A protein surface that mixes hydrophobic patches with long, charged side chains poses two problems at once: a binder has to cover the nonpolar atoms, and it has to leave each charge either a partner or access to water. The target here, a methyltransferase from Acidimicrobiales, offered such a surface, largely helical, with leucine, valine and proline lying among arginines and lysines. Every verdict on binding came from a computed assessment of the interface, and the structures too were modelled, not measured.

Target sequence: MTATLATDRGVFSAGQVDTGSRLLLISGPPPVVGDRVIVDVGAGYGPIAVTLAKKNPGATIWAVEVNPRARQLCERNAIALGLTNVRVVTPEEFPENLTVDRIWSNPPIRIGKAPLRELLSSWLTRLAPAGSAHLVVQKNLGADSLAKWLIAEGYGVERRAAQKGFRILDVKPKAEL

Starting minibinder, 63 residues: MSKNDKDYIDFLDIDKDGKFSILRLKIHPKTGNVSEESEREISKEEFERLKKSGKLPLFAILN

Modelled complex:
């Protein structure tokens, strides 16, 4: 793999582990014994997914990503790390009836408020009763509004961390009746 | 894996100014908690050496 330097050479370009993802990884909850299905929604090149795979060797980490180039990179990275518990998929390839224990996401805020809410609902409804989601969202990009919306929908929401203009939200499934 | 390599994960980071660094996260073996072990700048020469020897952190990405 040839890395490309950023702007000053025009032939090398690389990504960063963005601040939100770093904060989610450092501030997120520890592994839960018995977890089997963990999803990284919007995995990108896989920084969250591969870290989750190392944290949770007994679980399958589903790295869900719509961008084919990012999926290719994520898959290559997981292989190079010798990780056998990472599955890189499109949203459509994720098994429709598979219950999810944990969701970790630095979600794609840029798609707009309504599409983001629809995306998150489609994943949060898959949580097992004892499951949870852990989201990192910039304050200036609507973290408080998202939290309020989730509460109004019936989810339990707590702020796990607030650092450097980001919020990390813990989301619990809706209460069963 | 000779030592505690399974307890670490390295990311190659290239900032907007073209500076190379390696972010090393530690995954604590007993708790699974993640902490930042180090973030160190490396020279272009070190980057090229790691690339040529096959030891480049494998999270380098082309945009």
């Amino acid at each position: 793999m040839t890395a490309t330097l950023a702007t000053d050479r025009g032939v090398f370009s690389a990504g960063q582990v963005d601040t939100g993802s770093r904060l989610l990884l450092i501030s997120g909850p520890p592994p839960v014994v018995g977890d089997r299905v963990i999803v990284d929604v919007g995995a990108g090149y896989g920084p969250i997914a591969v870290t989750l795979a190392k944290k949770n060797p007994g679980a399958t980490i589903w790295a869900v990503e719509v961008n084919p180039r990012a999926r290719q990179l994520c898959e290559r990275n997981a292989i190079a790390l010798g990780l056998t518990n990472v599955r890189v998929v499109t949203p459509e390839e994720f098994p429709e009836n598979l219950t999810v224990d944990r969701i970790w996401s630095n979600p794609p805020i840029r798609i707009g408020k309504a599409p983001l809410r629809e995306l998150l609902s489609s994943w949060l409804t898959r949580l097992a009763p004892a499951g949870s989601a852990h989201l990192v969202v910039q304050k200036n990009l609507g973290a408080d509004s998202l939290a309020k919306w989730l509460i109004a929908e019936g989810y339990g929401v707590e702020r796990r961390a607030a650092q450097k203009g980001f919020r990390i939200l813990d989301v619990k499934p809706k209460a069963e009746l | 894996m000779s030592k505690n390599d399974k307890d670490y994960i390295d990311f190659l980071d290239i900032d907007k100014d073209g500076k190379f660094s390696i972010l090393r996260l530690k995954i604590h073996p007993k708790t699974g908690n993640v902490s930042e072990e180090s973030e160190r700048e490396i020279s272009k020469e070190e980057f090229e050496r790691l690339k040529k020897s096959g030891k480049l952190p494998l999270f380098a990405i082309l945009n």

In the starting model, the binder's first strand laid Ile9 against target Val50 and Lys54, and Phe11 against target Val17 and Pro47. Its third strand set Val34 against target Leu25, Ile26 and Lys55, while Glu36 and Glu39 on that strand both formed salt bridges with target Arg22. Each variant was built from and compared with the best design so far, called the reference.

The first variant changed Phe11 to His and Thr31 to Ser, and predicted affinity fell sharply. No reliable binding pose emerged. Histidine is smaller and more polar than the phenylalanine that had covered target Val17 and Pro47, which may explain the loss. The loop residue Thr31 had only grazed target Pro30 and Pro31, but its share could not be separated.

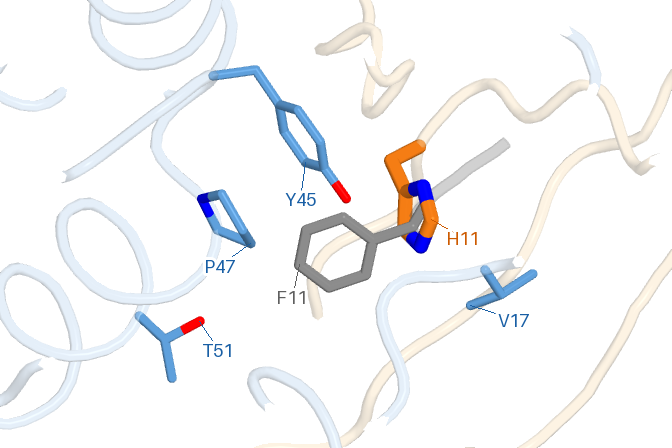
Phe11 to His near target Val17, Tyr45, Pro47 and Thr51, with the old side chain gray, the new one orange and target residues blue. In every panel, a dashed line is a polar contact in that particular model; the discussion ignores those that don't recur across predictions.

With Phe20 to Tyr and Leu23 to Val, both in the second strand, the binder was predicted to bind far more weakly. Its placement became uncertain. Phe20 had lacked a consistent partner, whereas Leu23 had rested on target Arg22, which a shorter valine might fail to reach.

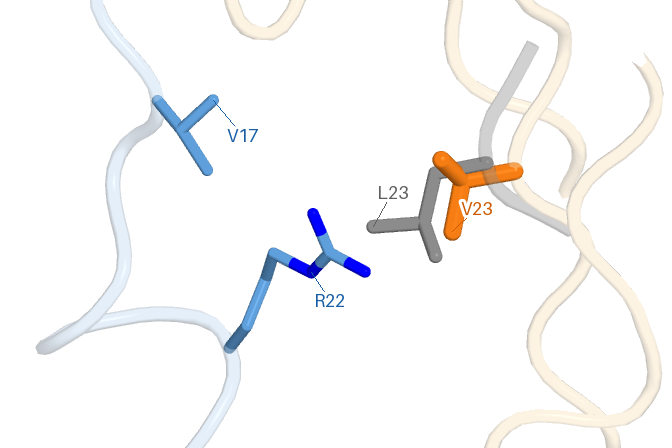
Leu23 to Val, with target Val17 and Arg22.

Combining Asn33 to Tyr in the third strand with Phe47 to Tyr in the helix was predicted to be strongly deleterious. Asn33 had brushed target Pro30, and Phe47 had packed against target Phe12. Extra bulk or a hydroxyl in a nonpolar contact could have been responsible, but there was no dependable pose to examine.

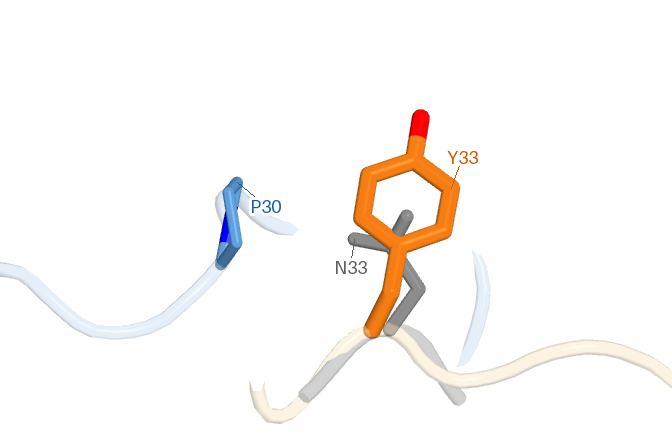
Asn33 to Tyr beside target Pro30.

When Glu36 to Gln was paired with Leu62 to Lys, predicted affinity rose, and this variant became the reference. Gln36 gave up the salt bridge and only skimmed target Arg22 and Ile26. In a shifted pose, loop position 62 exchanged packing on target Met1 for a hydrogen bond between its backbone and that of target Ser13. Either edit could have supplied the gain, but that salt bridge was evidently dispensable.

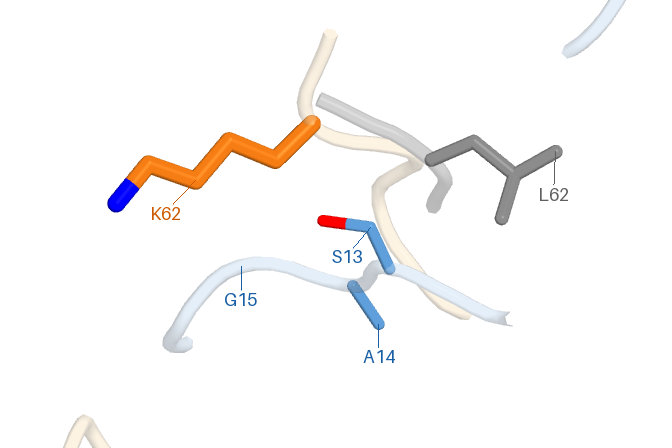
Leu62 to Lys near target Ser13, Ala14 and Gly15, with the old binder laid onto the new pose.

Phe11 to Val together with Val34 to Thr greatly reduced predicted binding. The model could no longer place the binder with confidence. Valine offered less surface than the ring it replaced, and threonine put a hydroxyl where Val34 had met target Leu25, Ile26 and Lys55, so both edits plausibly weakened hydrophobic packing.

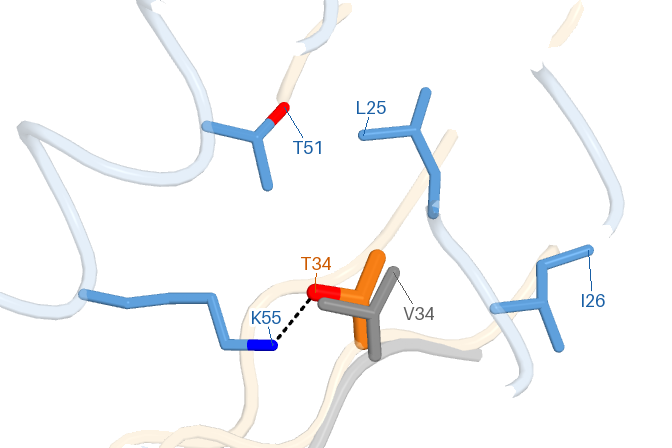
Val34 to Thr among target Leu25, Ile26, Thr51 and Lys55.

The single edit Gln36 to Asp made predicted affinity fall steeply. Aspartate restored a salt bridge with target Arg22, but the binder moved, and its Phe11, Ile14 and Leu25 lost packing on target Val17, Ala14 and Leu25, respectively. New loop contacts with target Asn77 and Leu81 did not compensate. Forming an ion pair through so short a side chain may have pulled the strands out of place.

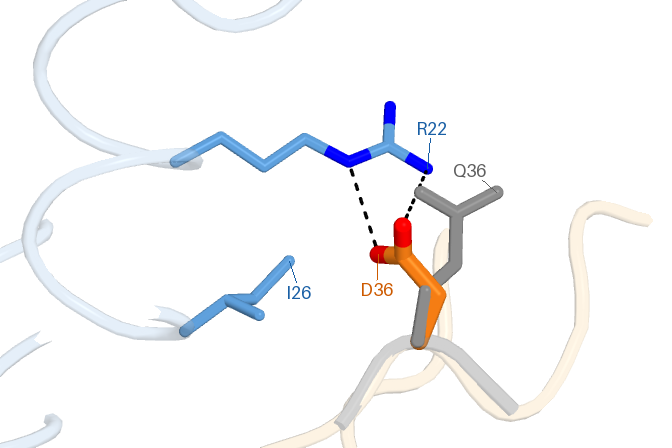
Gln36 to Asp, with target Arg22 and Ile26.

A variant carrying Lys51 to Tyr, in the helix, was predicted to bind more tightly and became the reference. The lysine had made no lasting contact, whereas tyrosine packed on target Phe12 and Arg76 and hydrogen-bonded to that arginine through its backbone. An aromatic ring suits both a phenyl group and the flat face of arginine, which probably helped. The pose also adjusted, bringing binder Phe11 from target Val17 to Val50 and letting binder Gln36 hydrogen-bond to target Arg22.

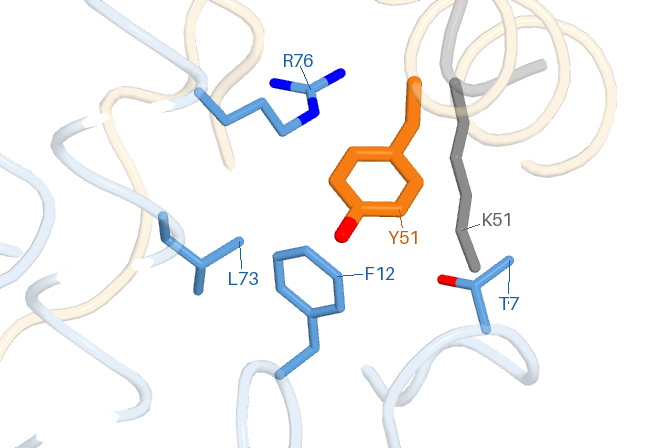
Lys51 to Tyr near target Thr7, Phe12, Leu73 and Arg76, with the old binder laid onto the new pose.

Phe11 to Arg, made alone, was predicted to be highly deleterious. The ring had lain on target Pro47 and Val50, and with arginine no trustworthy pose remained. This variant isolated position 11, suggesting that a charged group was a poor match for that nonpolar patch.

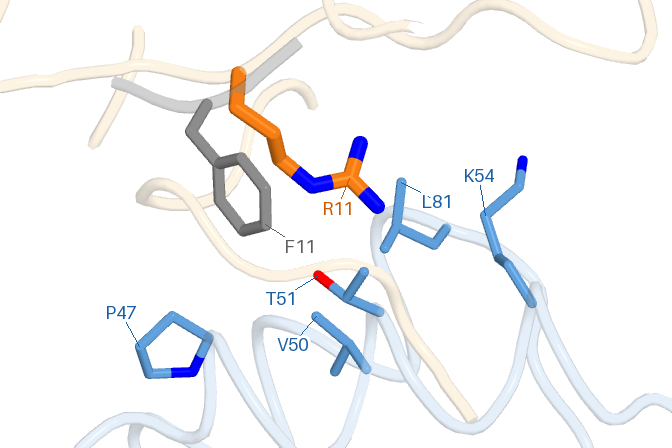
Phe11 to Arg near target Pro47, Val50 and Thr51, with the variant laid onto the earlier pose.

Predicted binding was reduced by the loop edits Lys3 to Arg and Leu58 to Glu. Position 3 had no regular partner in either form. Leu58 had packed on target Phe12 and made a backbone hydrogen bond to target Asn77, while glutamate made only glancing contacts in a shifted pose. Binder Leu56 also lost its bond to target Arg76, so the new acid may have unsettled this loop.

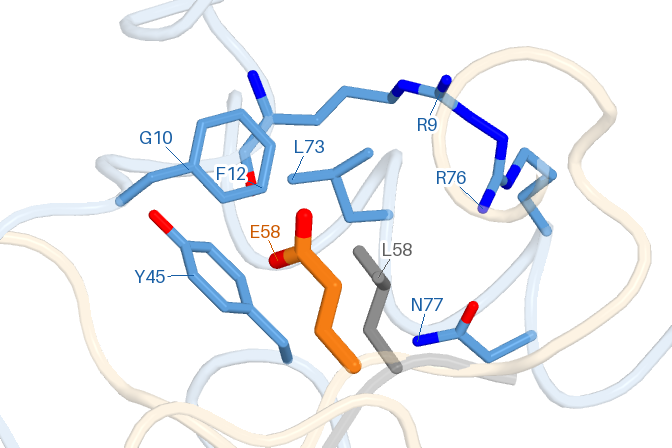
Leu58 to Glu, with target Phe12, Tyr45, Leu73 and Asn77.

After Asp5 to Asn and Leu56 to Gln, also in loops, predicted affinity fell. Their backbone hydrogen bonds, to target Lys54 and Arg76 respectively, both disappeared. As the pose changed, binder Phe59 came away from target Ser21, Arg22 and Leu25. Side-chain edits can thus cost main-chain bonds, presumably by altering how a loop sits.

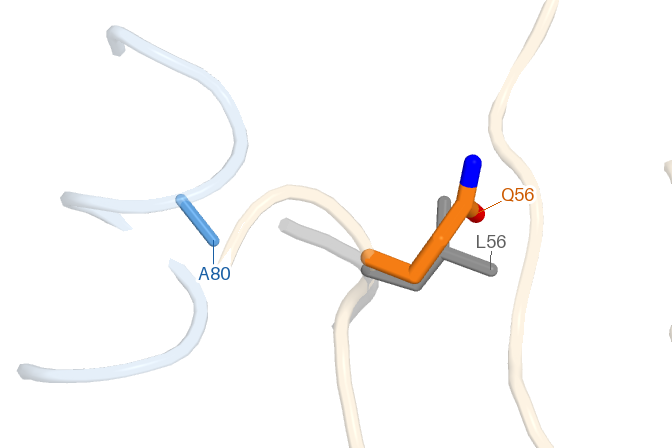
Leu56 to Gln beside target Ala80.

Asp13 to Asn, in the first strand, and Leu56 to Val together improved predicted binding, and both were carried forward. Asn13 traded a salt bridge with target Arg22 for faint contact with that residue and Asp18. Val56 kept the backbone bond to target Arg76, and binder Lys6 gained one to target Lys54. A compact, branched valine may have steadied the loop, although neither edit was tested alone.

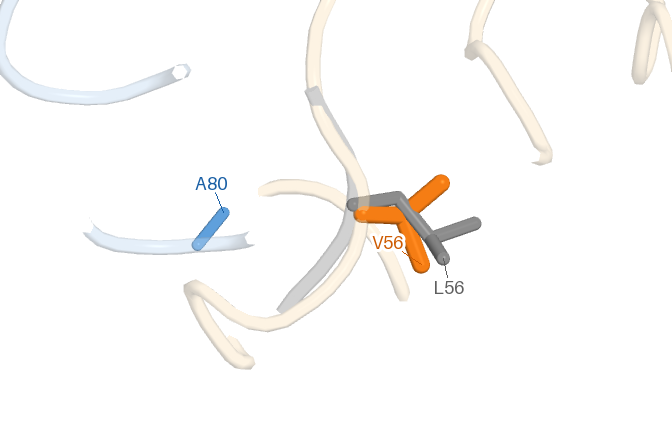
Leu56 to Val beside target Ala80.

Reversing a third-strand charge with Glu39 to Lys gave a variant predicted to bind more weakly. The salt bridge with target Arg22 vanished, and lysine found no stable partner. With positions 13 and 36 now neutral, Glu39 had been the binder's remaining ionic partner for that arginine, and a positive replacement was probably repelled.

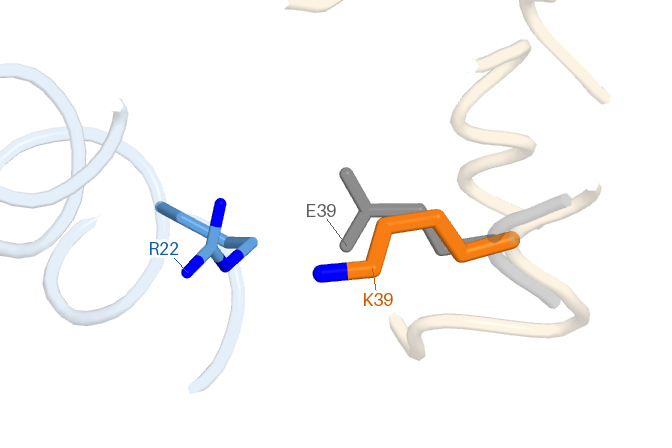
Glu39 to Lys, with target Arg22.

The pair Ile27 to Leu and Asn63 to Asp was predicted to be about neutral, and the reference stood. On the second strand, leucine packed against target Lys54 and Lys55 as isoleucine had. At the binder's C terminus, aspartate lost a hydrogen bond to target Tyr45 and made only light contacts, with no evident net cost.

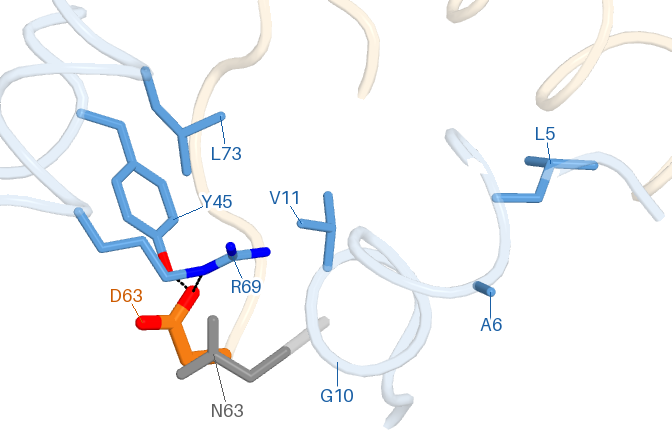
Asn63 to Asp near target Gly10, Val11 and Tyr45.

Leu58 to Ile, again with Asn63 to Asp, left predicted binding essentially unchanged and was not kept. Isoleucine preserved the backbone bond to target Asn77, consistent with tolerance for a similar hydrophobic residue. Asp63 this time lay against target Arg9, and its changing partners suggested a loosely held terminus.

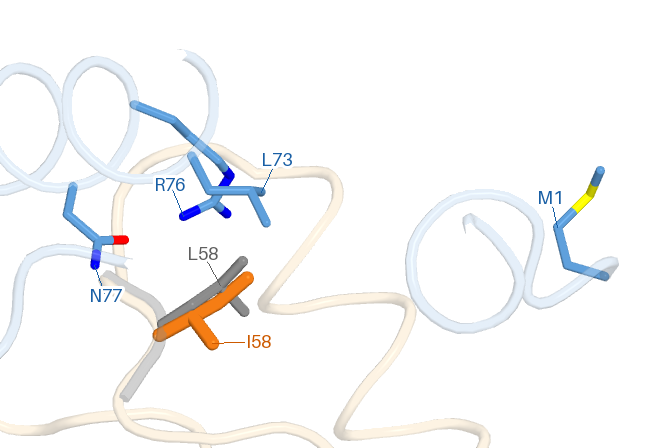
Leu58 to Ile, with target Met1, Leu73, Arg76 and Asn77.

Phe20 to Val combined with Lys62 to Tyr was predicted to be deleterious. Val20 gained packing on target Leu5, while Tyr62, like the lysine before it, hardly engaged the target. The binder shifted, however, and its Tyr51 and Val56 lost their hold on target Arg76, which probably outweighed the new contacts.

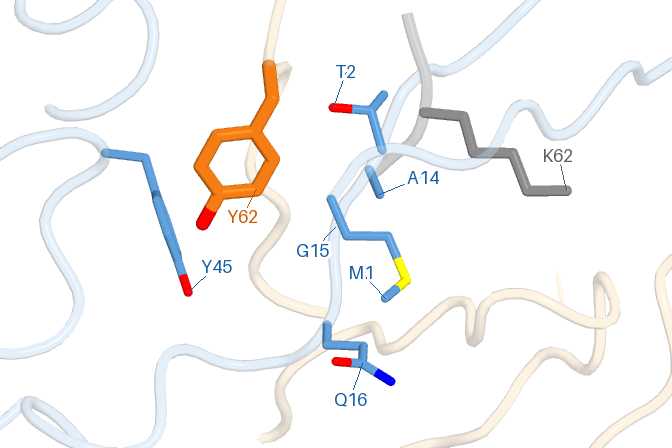
Lys62 to Tyr near target Met1, Thr2 and Tyr45, with the old binder laid onto the new pose.

With Lys44 to Glu in the helix and Pro57 to Lys in the following loop, predicted affinity fell a long way. Glu44 acquired a contact with target Leu5. Proline had packed on target Asn77 and Leu81, but lysine retained only the latter, and in the altered pose binder Tyr51 lost its bond to target Arg76. Removing proline's backbone restraint was one plausible cause.

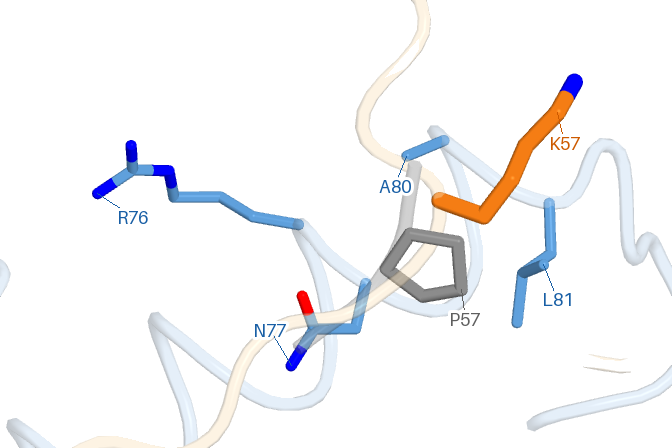
Pro57 to Lys, with target Arg76, Asn77, Ala80 and Leu81.

The loop edit Ala60 to Ser was predicted to be roughly neutral, so alanine stayed. Alanine had touched target Asp18, and serine rested on target Pro47 instead. Either small side chain apparently fitted.

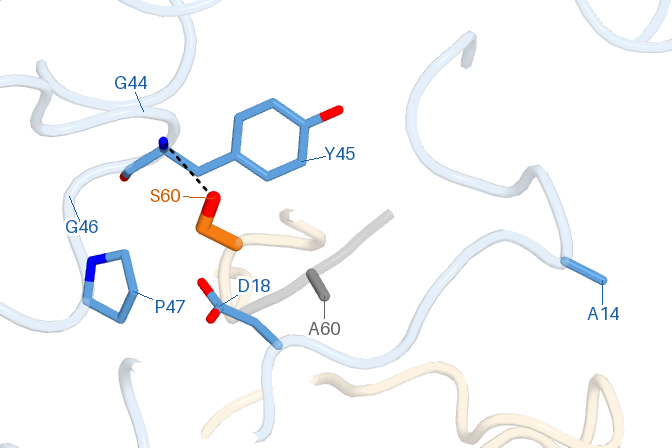
Ala60 to Ser near target Asp18, Tyr45 and Pro47.

A variant with Phe11 to Trp and Leu58 to Gln was predicted to bind much more weakly. Tryptophan still covered target Pro47 and Val50 and also reached Tyr45 and Asn77, while Gln58 kept its backbone bond. Yet the pose moved, separating binder Val56 from target Arg76 and binder Ile27 from target Lys55. The larger ring may have acted as a wedge, though a polar residue at position 58 could also have contributed.

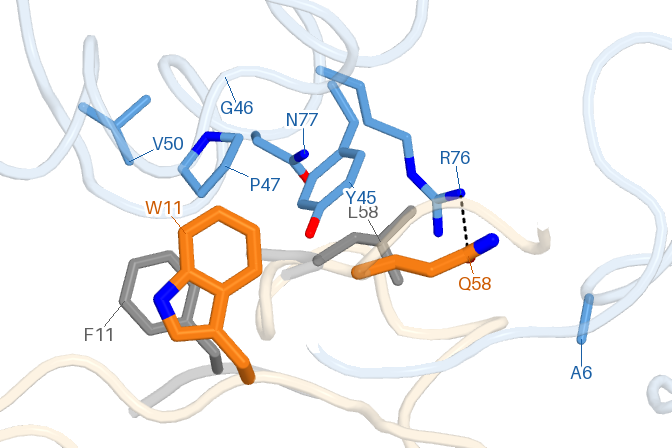
Phe11 to Trp and Leu58 to Gln, with target Tyr45, Pro47, Val50 and Asn77.

Under the loop edit Ile61 to Tyr, predicted binding stayed about the same, and the reference was retained. Packing moved from target Tyr45 to target Asp18 and Gly44, apparently an even exchange.

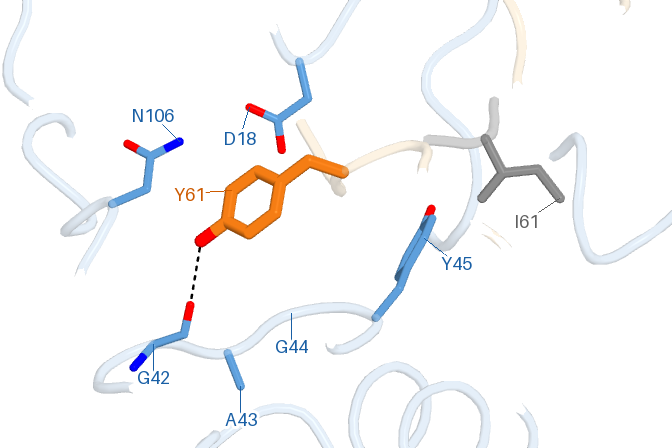
Ile61 to Tyr near target Asp18, Gly44 and Tyr45, with the old binder laid onto the new pose.

The best design overall carried Asp13 to Asn, Glu36 to Gln, Lys51 to Tyr, Leu56 to Val and Leu62 to Lys. It was predicted to bind far more tightly than the starting minibinder, and its interface was modelled with confidence.

Final sequence: MSKNDKDYIDFLNIDKDGKFSILRLKIHPKTGNVSQESEREISKEEFERLYKSGKVPLFAIKN

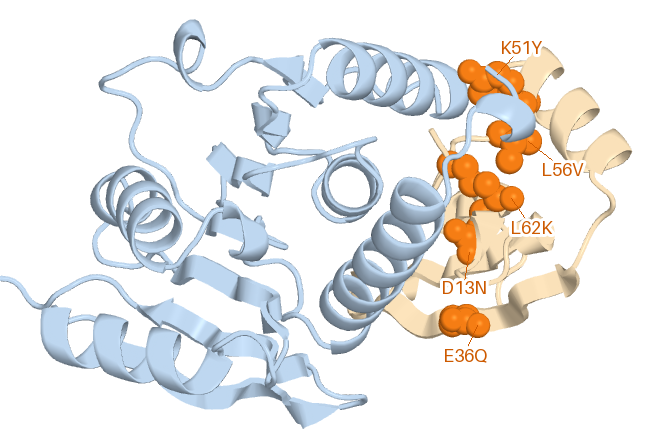
The whole final complex, with the target pale blue, the binder pale orange and side chains that differ from the start as orange spheres.

For this target, the predictions favored hydrophobic side chains along the binder's strands, above all phenylalanine at position 11 over target Pro47 and Val50. Aliphatic residues at 9, 23, 27 and 34 completed that face, though none was tested alone. They also favored tyrosine at 51 against target Arg76, followed by a nonpolar loop of Val56, Pro57, Leu58 and Phe59, whose backbone bonded to target Arg76 and Asn77 and whose side chains covered target Leu81, Leu25 and Pro47. Around target Arg22, the preferred arrangement was one glutamate at binder position 39, with neutral amides at 13 and 36. Binder positions 60, 61 and 63 tolerated the edits tried.

The predictions argued against smaller, larger or charged replacements at position 11, aspartate at 36, lysine at 39 and, less certainly, polar side chains from 56 to 58. New contacts, even a salt bridge, did not raise predicted affinity when they came at the expense of the grip on target Arg76 or of several strand contacts without replacement.